Editing a minibinder against a Suillus ricin B lectin domain-containing protein

The target was a ricin B lectin domain-containing protein from Suillus.

Target sequence: MTIPVPGIYVIYNIQYSTLDVDLHWANVTDGAPVVGYIYNESTQNMLWNLQVVDEEQGLVQFVNLAGNNYAGVSGEIDGSGVIGTSIETTFKLHERKIGEYEIQTYNSELVWELPDGNNFTEIILSPPISFYDNQAWQFIPVDGN

Starting binder: MSERERRFRERREKSIESMAEVLQQLARSGDDDQIERFAVGLGLDEDRRDEIVEVLADSGDDFDELLAYARELVDVLEQ

Predicted starting complex, target first:
């Protein structure tokens, strides 16, 4: 299993590739929605520090640079939201093909999904479907080349 | 107006309301450090940060006043 190196990323959805993972309005309150949003280079709420917990298992944590908090979930139930939280939360990355990742909850089969391409669409948990591009993500380093 | 455009506008209005809720929480907290972190996280310059402090001091937690300001702030952020 290959995972991205630890570092700071913008995370784009594969199906809705103009939208990145964004802590809505840099809201630091526990439970604030994590949404799909059009990239804005002026802000920090789409910047995620990927921390590797276990490289062989693909276990990672995401820390938002604006909120200085974790990406987490409101519950491990189909349709639950991905949220900003002070609670340390681990996810499992699965590379479905080179450079494209599914993000799975630690204790369930559910994966992150962007249900449509509208700005500010909340990212939710959904049962995995192998060929669904809206459940796949690309990690782009901030200080790229 | 297309269905896609209508859904976008509806979500933008909900997003502005979400901003007003954040501003209301900041006003109620009375925590200047939280206001500063919020402004920095959104990439706002020092003049805008000072404006937020003044708006929150003047409006308190009055949601209608904060909503009006939230709309202006969202417009700035989306320029």
């Amino acid at each position: 299993m290959t995972i991205p190196v630890p570092g700071i990323y913008v995370i784009y959805n594969i199906q809705y590739s103009t939208l990145d993972v964004d802590l809505h309005w840099a809201n630091v309150t526990d439970g604030a929605p994590v949404v799909g949003y059009i990239y804005n280079e002026s802000t920090q709420n789409m910047l995620w520090n990927l921390q590797v917990v276990d490289e062989e298992q693909g276990l990672v944590q995401f820390v938002n640079l604006a909120g200085n908090n974790y990406a987490g979930v409101s519950g491990e139930i189909d349709g639950s939201g991905v949220i900003g939280t002070s609670i340390e939360t681990t996810f499992k990355l699965h590379e479905r093909k080179i450079g494209e990742y599914e993000i799975q909850t630690y204790n369930s089969e559910l994966v992150w999904e962007l249900p449509d391409g509208n700005n500010f669409t909340e990212i939710i948990l959904s049962p995995p479907i192998s060929f669904y591009d809206n459940q796949a993500w690309q990690f782009i380093p901030v200080d790229g080349n | 107006m297309s269905e896609r455009e209508r859904r976008f506008r509806e979500r933008r209005e909900k997003s502005i309301e979400s901003m007003a809720e954040v501003l209301q929480q900041l006003a109620r907290s009375g925590d200047d450090d939280q206001i500063e972190r919020f402004a920095v996280g959104l990439g706002l310059d020092e003049d805008r940060r000072d404006e937020i402090v003044e708006v929150l001091a003047d409006s308190g937690d009055d949601f209608d006043e904060l909503l009006a300001y939230a709309r202006e702030l969202v417009d700035v952020l989306e320029q």

Nothing was measured in a laboratory, so all structures and changes in binding described here are computed predictions.

The first mutant, R11T, replaced an arginine in binder helix 1 that formed a salt bridge with target D116, lay against N118 and hydrogen-bonded to T121. Predicted affinity rose, and this mutant became the current lead. The threonine rested against target F120, while binder F8 gained contact with target N118 and binder E78 with target F120. A shorter side chain may have let the binder settle more snugly around this loop.

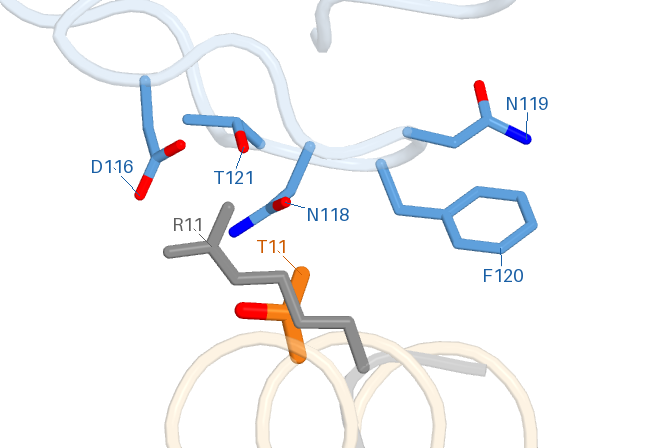
R11T is shown with the old side chain in gray, the new one in orange, and target D116, N118, N119, F120 and T121 in blue. The close-ups each come from a single predicted structure, whose polar contacts are dashed; the discussion ignores those that don't recur across predictions.

R7E reversed the charge of a helix 1 residue that grazed target D116 and N118. The calculation disfavored it. The glutamate found no stable partner, and binder F8, T11 and K14 lost their respective contacts with target N118, F120 and E122, although binder Q25 gained packing against target T29 and binder R37 bonded to the backbone of target G67. Repulsion from D116 probably shifted the binder.

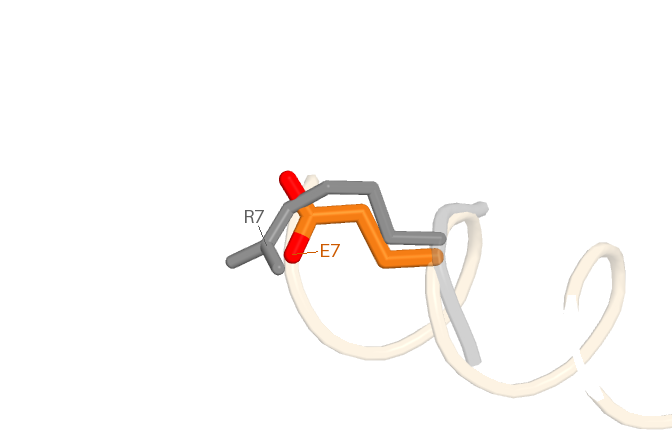
R7E is shown with the old binder superimposed on the new pose.

In helix 2, F38M exchanged a ring that brushed target W25 for a flexible chain. Predicted affinity fell. The methionine made only faint contact with target W25 and A26, so the contacts did not explain the loss.

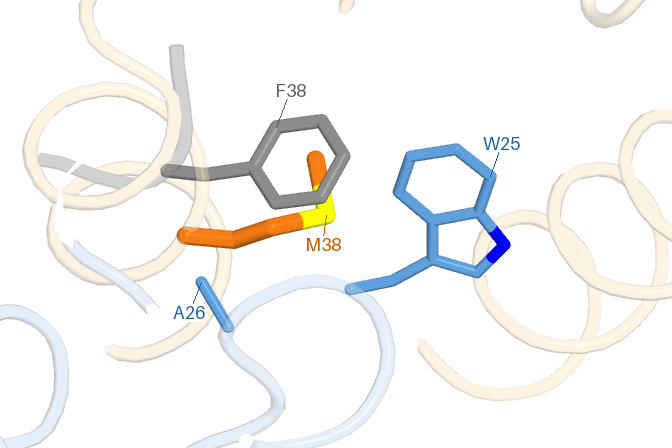
F38M is shown with target W25 and A26.

T11L returned to position 11, where the threonine lay against target F120. This edit was favored and entered the current lead. The leucine lightly touched target N118, N119, F120 and T121, and binder R12 now leaned on F120. A larger nonpolar side chain may have covered the loop more broadly.

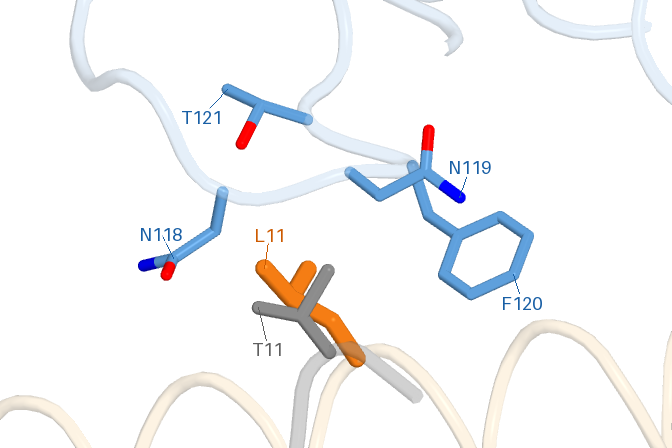
T11L is shown with target N118, N119, F120 and T121.

V22T put a hydroxyl in place of a methyl on a helix 1 valine that sat against target N27. Predicted affinity fell sharply. The binder could no longer be placed reliably, leaving its new contacts unknown. Since the two side chains are similar in shape, polarity so near the helix backbone was a plausible cause.

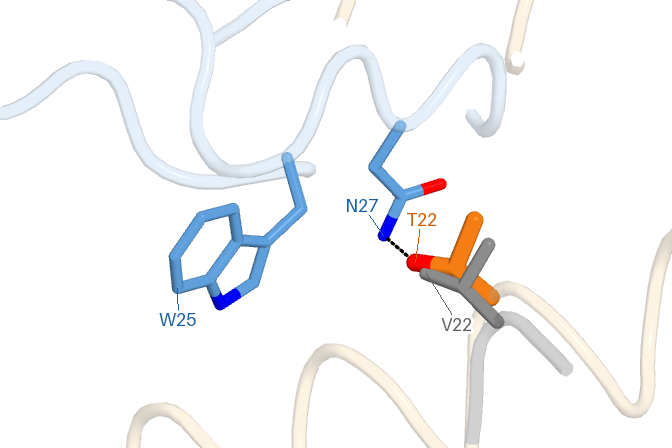
V22T is shown with target W25 and N27.

S15I replaced a helix 1 serine that hydrogen-bonded to target H24 and W25, made a backbone hydrogen bond with W25 and touched F120. The calculation strongly disfavored the mutant and gave no trustworthy arrangement of the complex. Isoleucine has no hydroxyl and is bulkier, so it probably both removed hydrogen bonds and crowded the site.

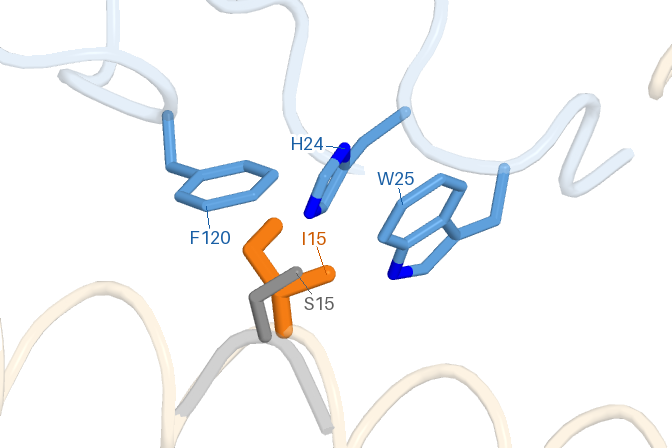
S15I is superimposed on the earlier design's pose, beside target H24, W25 and F120.

V40I lengthened a helix 2 side chain that just reached target Q44. Predicted affinity was essentially unchanged, and the current lead kept its valine. The isoleucine met Q44 just as lightly, suggesting a position at the rim of the interface.

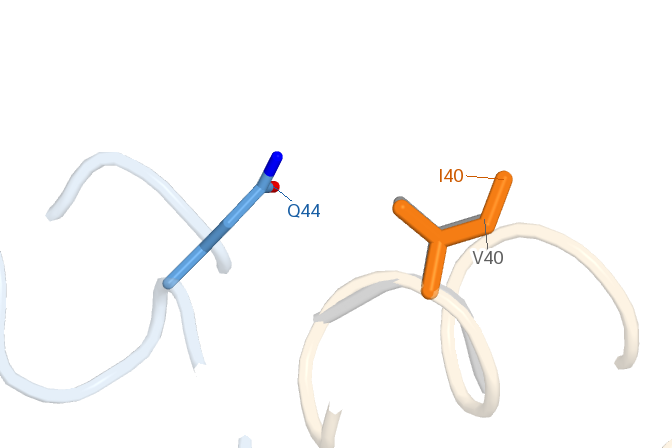
V40I is shown with target Q44.

In helix 4, E78F substituted an aromatic ring for a glutamate that rested on target F120. A large drop in predicted affinity followed. The phenylalanine contacted target Y37 as well as F120, but binder R12 lost its hold on F120. The ring may have disturbed the arrangement around F120, or the negative charge may have mattered. Either way, added contact did not guarantee a better prediction.

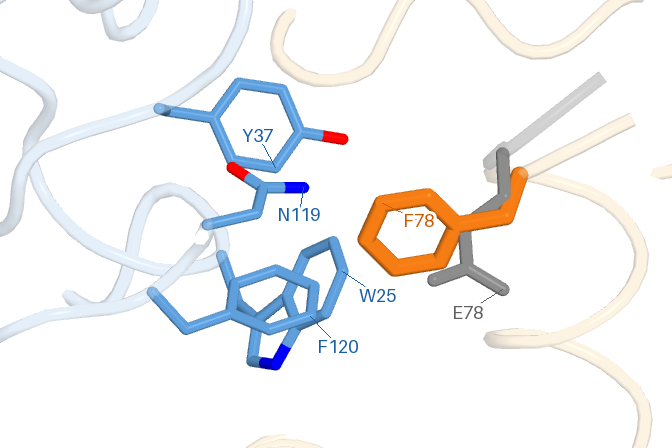
E78F is shown with target W25, Y37, N119 and F120.

S15L put leucine in place of the serine that bonded to target H24 and W25 beside F120. Predicted affinity fell steeply, and the binder's placement was again uncertain. Leucine branches farther from the backbone than isoleucine, so their shared result pointed to bulk or the missing hydroxyl more than to a particular shape.

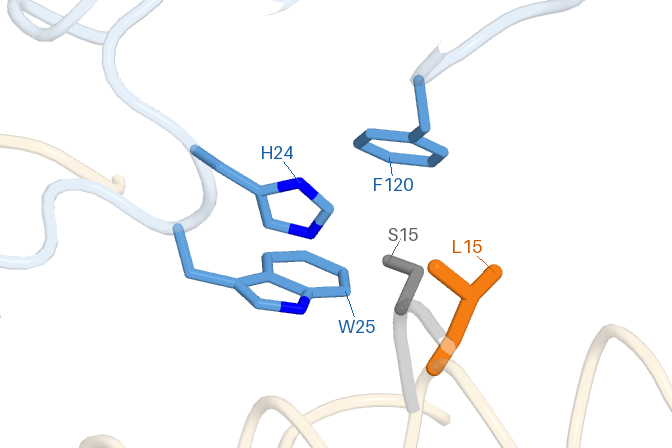
S15L is shown with target H24, W25 and F120.

G41A added a methyl to a helix 2 glycine whose backbone hydrogen-bonded to the backbones of target Q44 and N45. The calculation favored it, and it joined L11 in the current lead. The alanine kept only the Q44 bond. Elsewhere, binder L11 settled against target N118, and binder Q25 lost its hydrogen bond to target T29. These contacts offered no clear explanation, but alanine suits helices better than glycine and may have steadied this one.

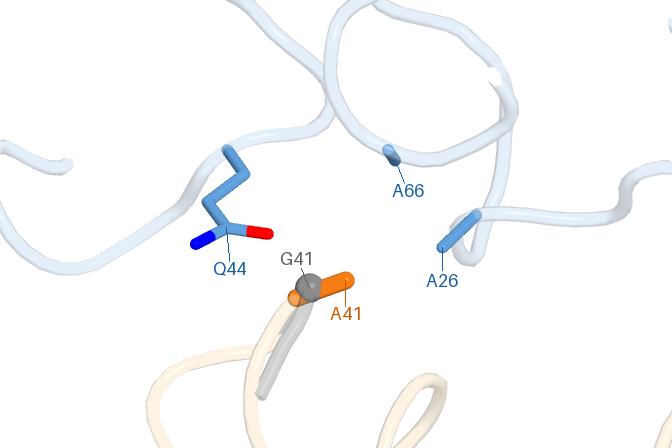
G41A is shown with target A26, Q44 and A66.

S18G removed a helix 1 side chain that skimmed target H24 and W25. Predicted affinity held about level, and the edit was not kept. The glycine still brushed W25. Unlike binder S15, this serine apparently contributed little.

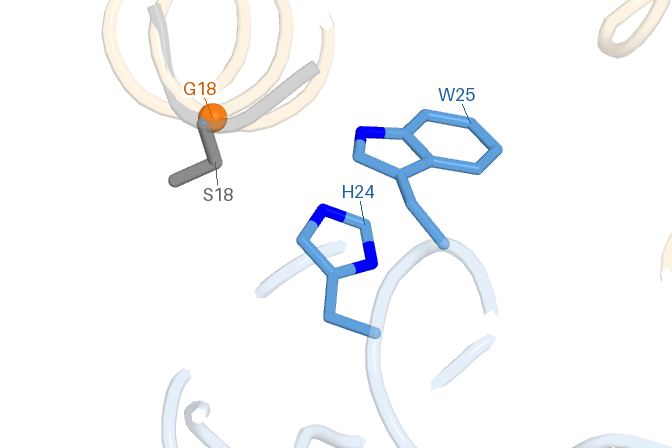
S18G is shown with target H24 and W25.

L77E introduced a charge in helix 4, where the leucine lay against target W25. The mutant was disfavored. The glutamate still reached W25, but a carboxylate is costly to shield from water and was probably a poorer partner for the largely nonpolar indole ring.

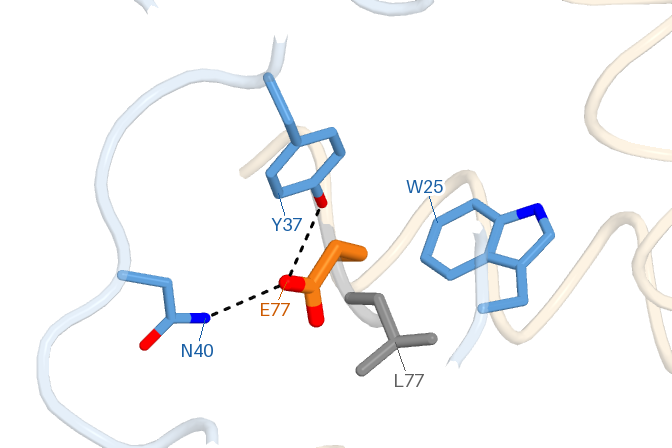
L77E is shown with target W25, Y37 and N40.

L42Q placed an amide in helix 2, at a leucine nestled against target W25 and A26. This lowered predicted affinity greatly. The glutamine kept W25, lost A26 and hydrogen-bonded to target N45. Binder Q25 regained its bond to target T29, while binder R12 parted from target F120. The new hydrogen bonds seemingly could not repay the loss of nonpolar packing.

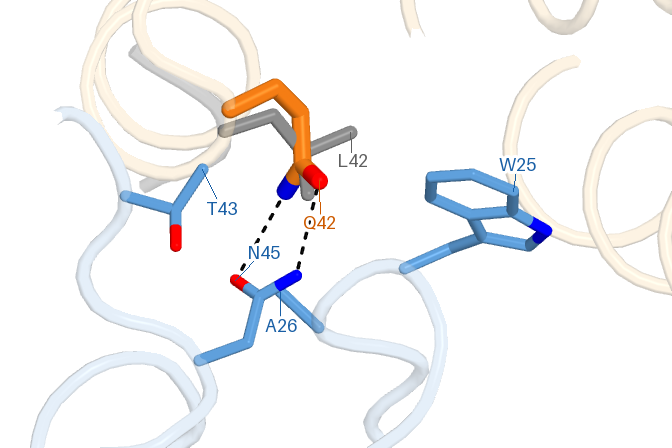
L42Q is shown with target W25, A26, T43 and N45.

V22Y set a large aromatic side chain where the valine met target N27. The calculation showed no real preference, so valine stayed. The tyrosine also lay against N27, and binder L11 lost its packing with target T121. The site evidently had room. Tyrosine carries its hydroxyl far from the backbone, which may explain why it was tolerated when threonine was not.

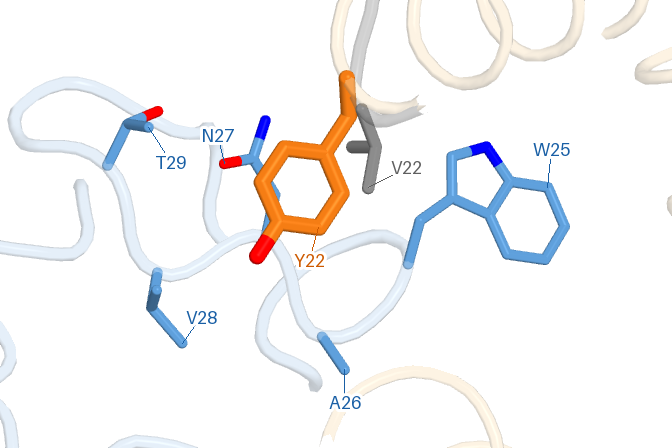
V22Y is shown with target W25, A26, N27, V28 and T29.

F8Y added a hydroxyl to a helix 1 ring that, in the current lead, only grazed target N118 and F120. Predicted affinity rose, and the edit was carried forward. The tyrosine sat more firmly against both residues. A ring with a polar tip may have better suited a patch that combined an amide with an aromatic group, although no new hydrogen bond appeared.

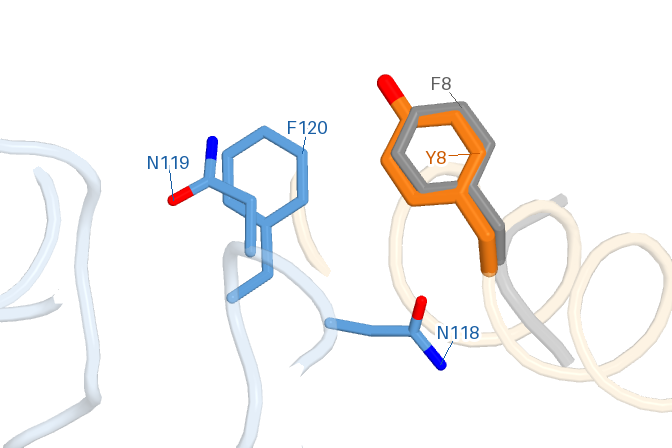
F8Y is shown with target N118, N119 and F120.

Q25E gave a negative charge to a helix 1 residue in loose contact with target N27 and T29. Predicted affinity scarcely moved, and the current lead retained glutamine. The glutamate made no lasting contact, suggesting that the interface depended little on this position.

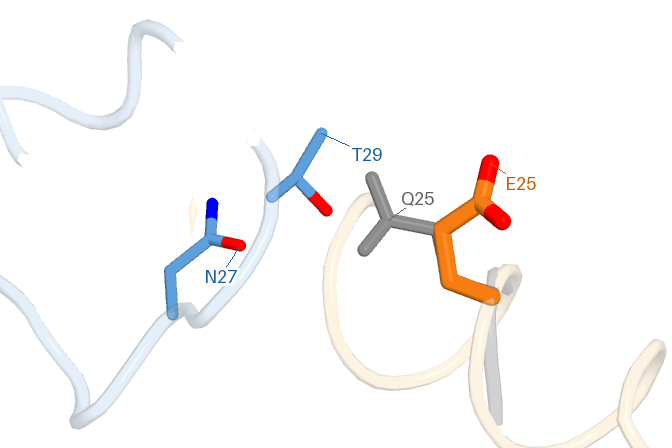
Q25E is shown with target N27 and T29.

The best design overall was F8Y+R11L+G41A, with position 11 reached by way of threonine. Its predicted affinity was far above that of the starting binder, and its interface was modelled with confidence.

Final binder: MSERERRYRELREKSIESMAEVLQQLARSGDDDQIERFAVALGLDEDRRDEIVEVLADSGDDFDELLAYARELVDVLEQ

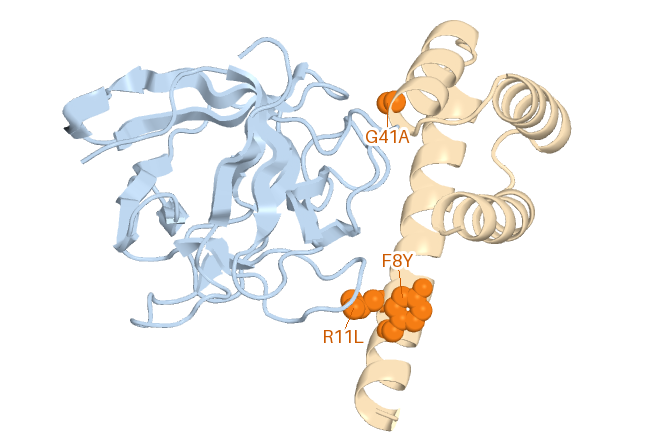
The final complex is shown with the target in pale blue, the binder in pale orange and the side chains of F8Y+R11L+G41A as orange spheres.

The predictions favored a binder built around target W25 and F120. Binder S15 touched both, and its small, hydrogen-bonding side chain was strongly preferred to isoleucine or leucine. Nonpolar binder residues M19, L42, V74 and L77 surrounded W25, though M19 and V74 were never varied. Around F120, the preferred binder residues were tyrosine at 8, leucine at 11 and glutamate at 78, alongside the unedited R12. Positively charged binder R7 and K14 paired with target D116 and E122. Alanine was favored over glycine at binder position 41, whose backbone bonded to target Q44, and either valine or tyrosine served at binder position 22 against target N27.

Binder positions 18, 25 and 40 were indifferent to the edits tried. The calculation argued against bulky nonpolar residues at 15, polar or charged replacements for the leucines at 42 and 77, a negative charge at 7, threonine at 22, methionine at 38 and phenylalanine at 78.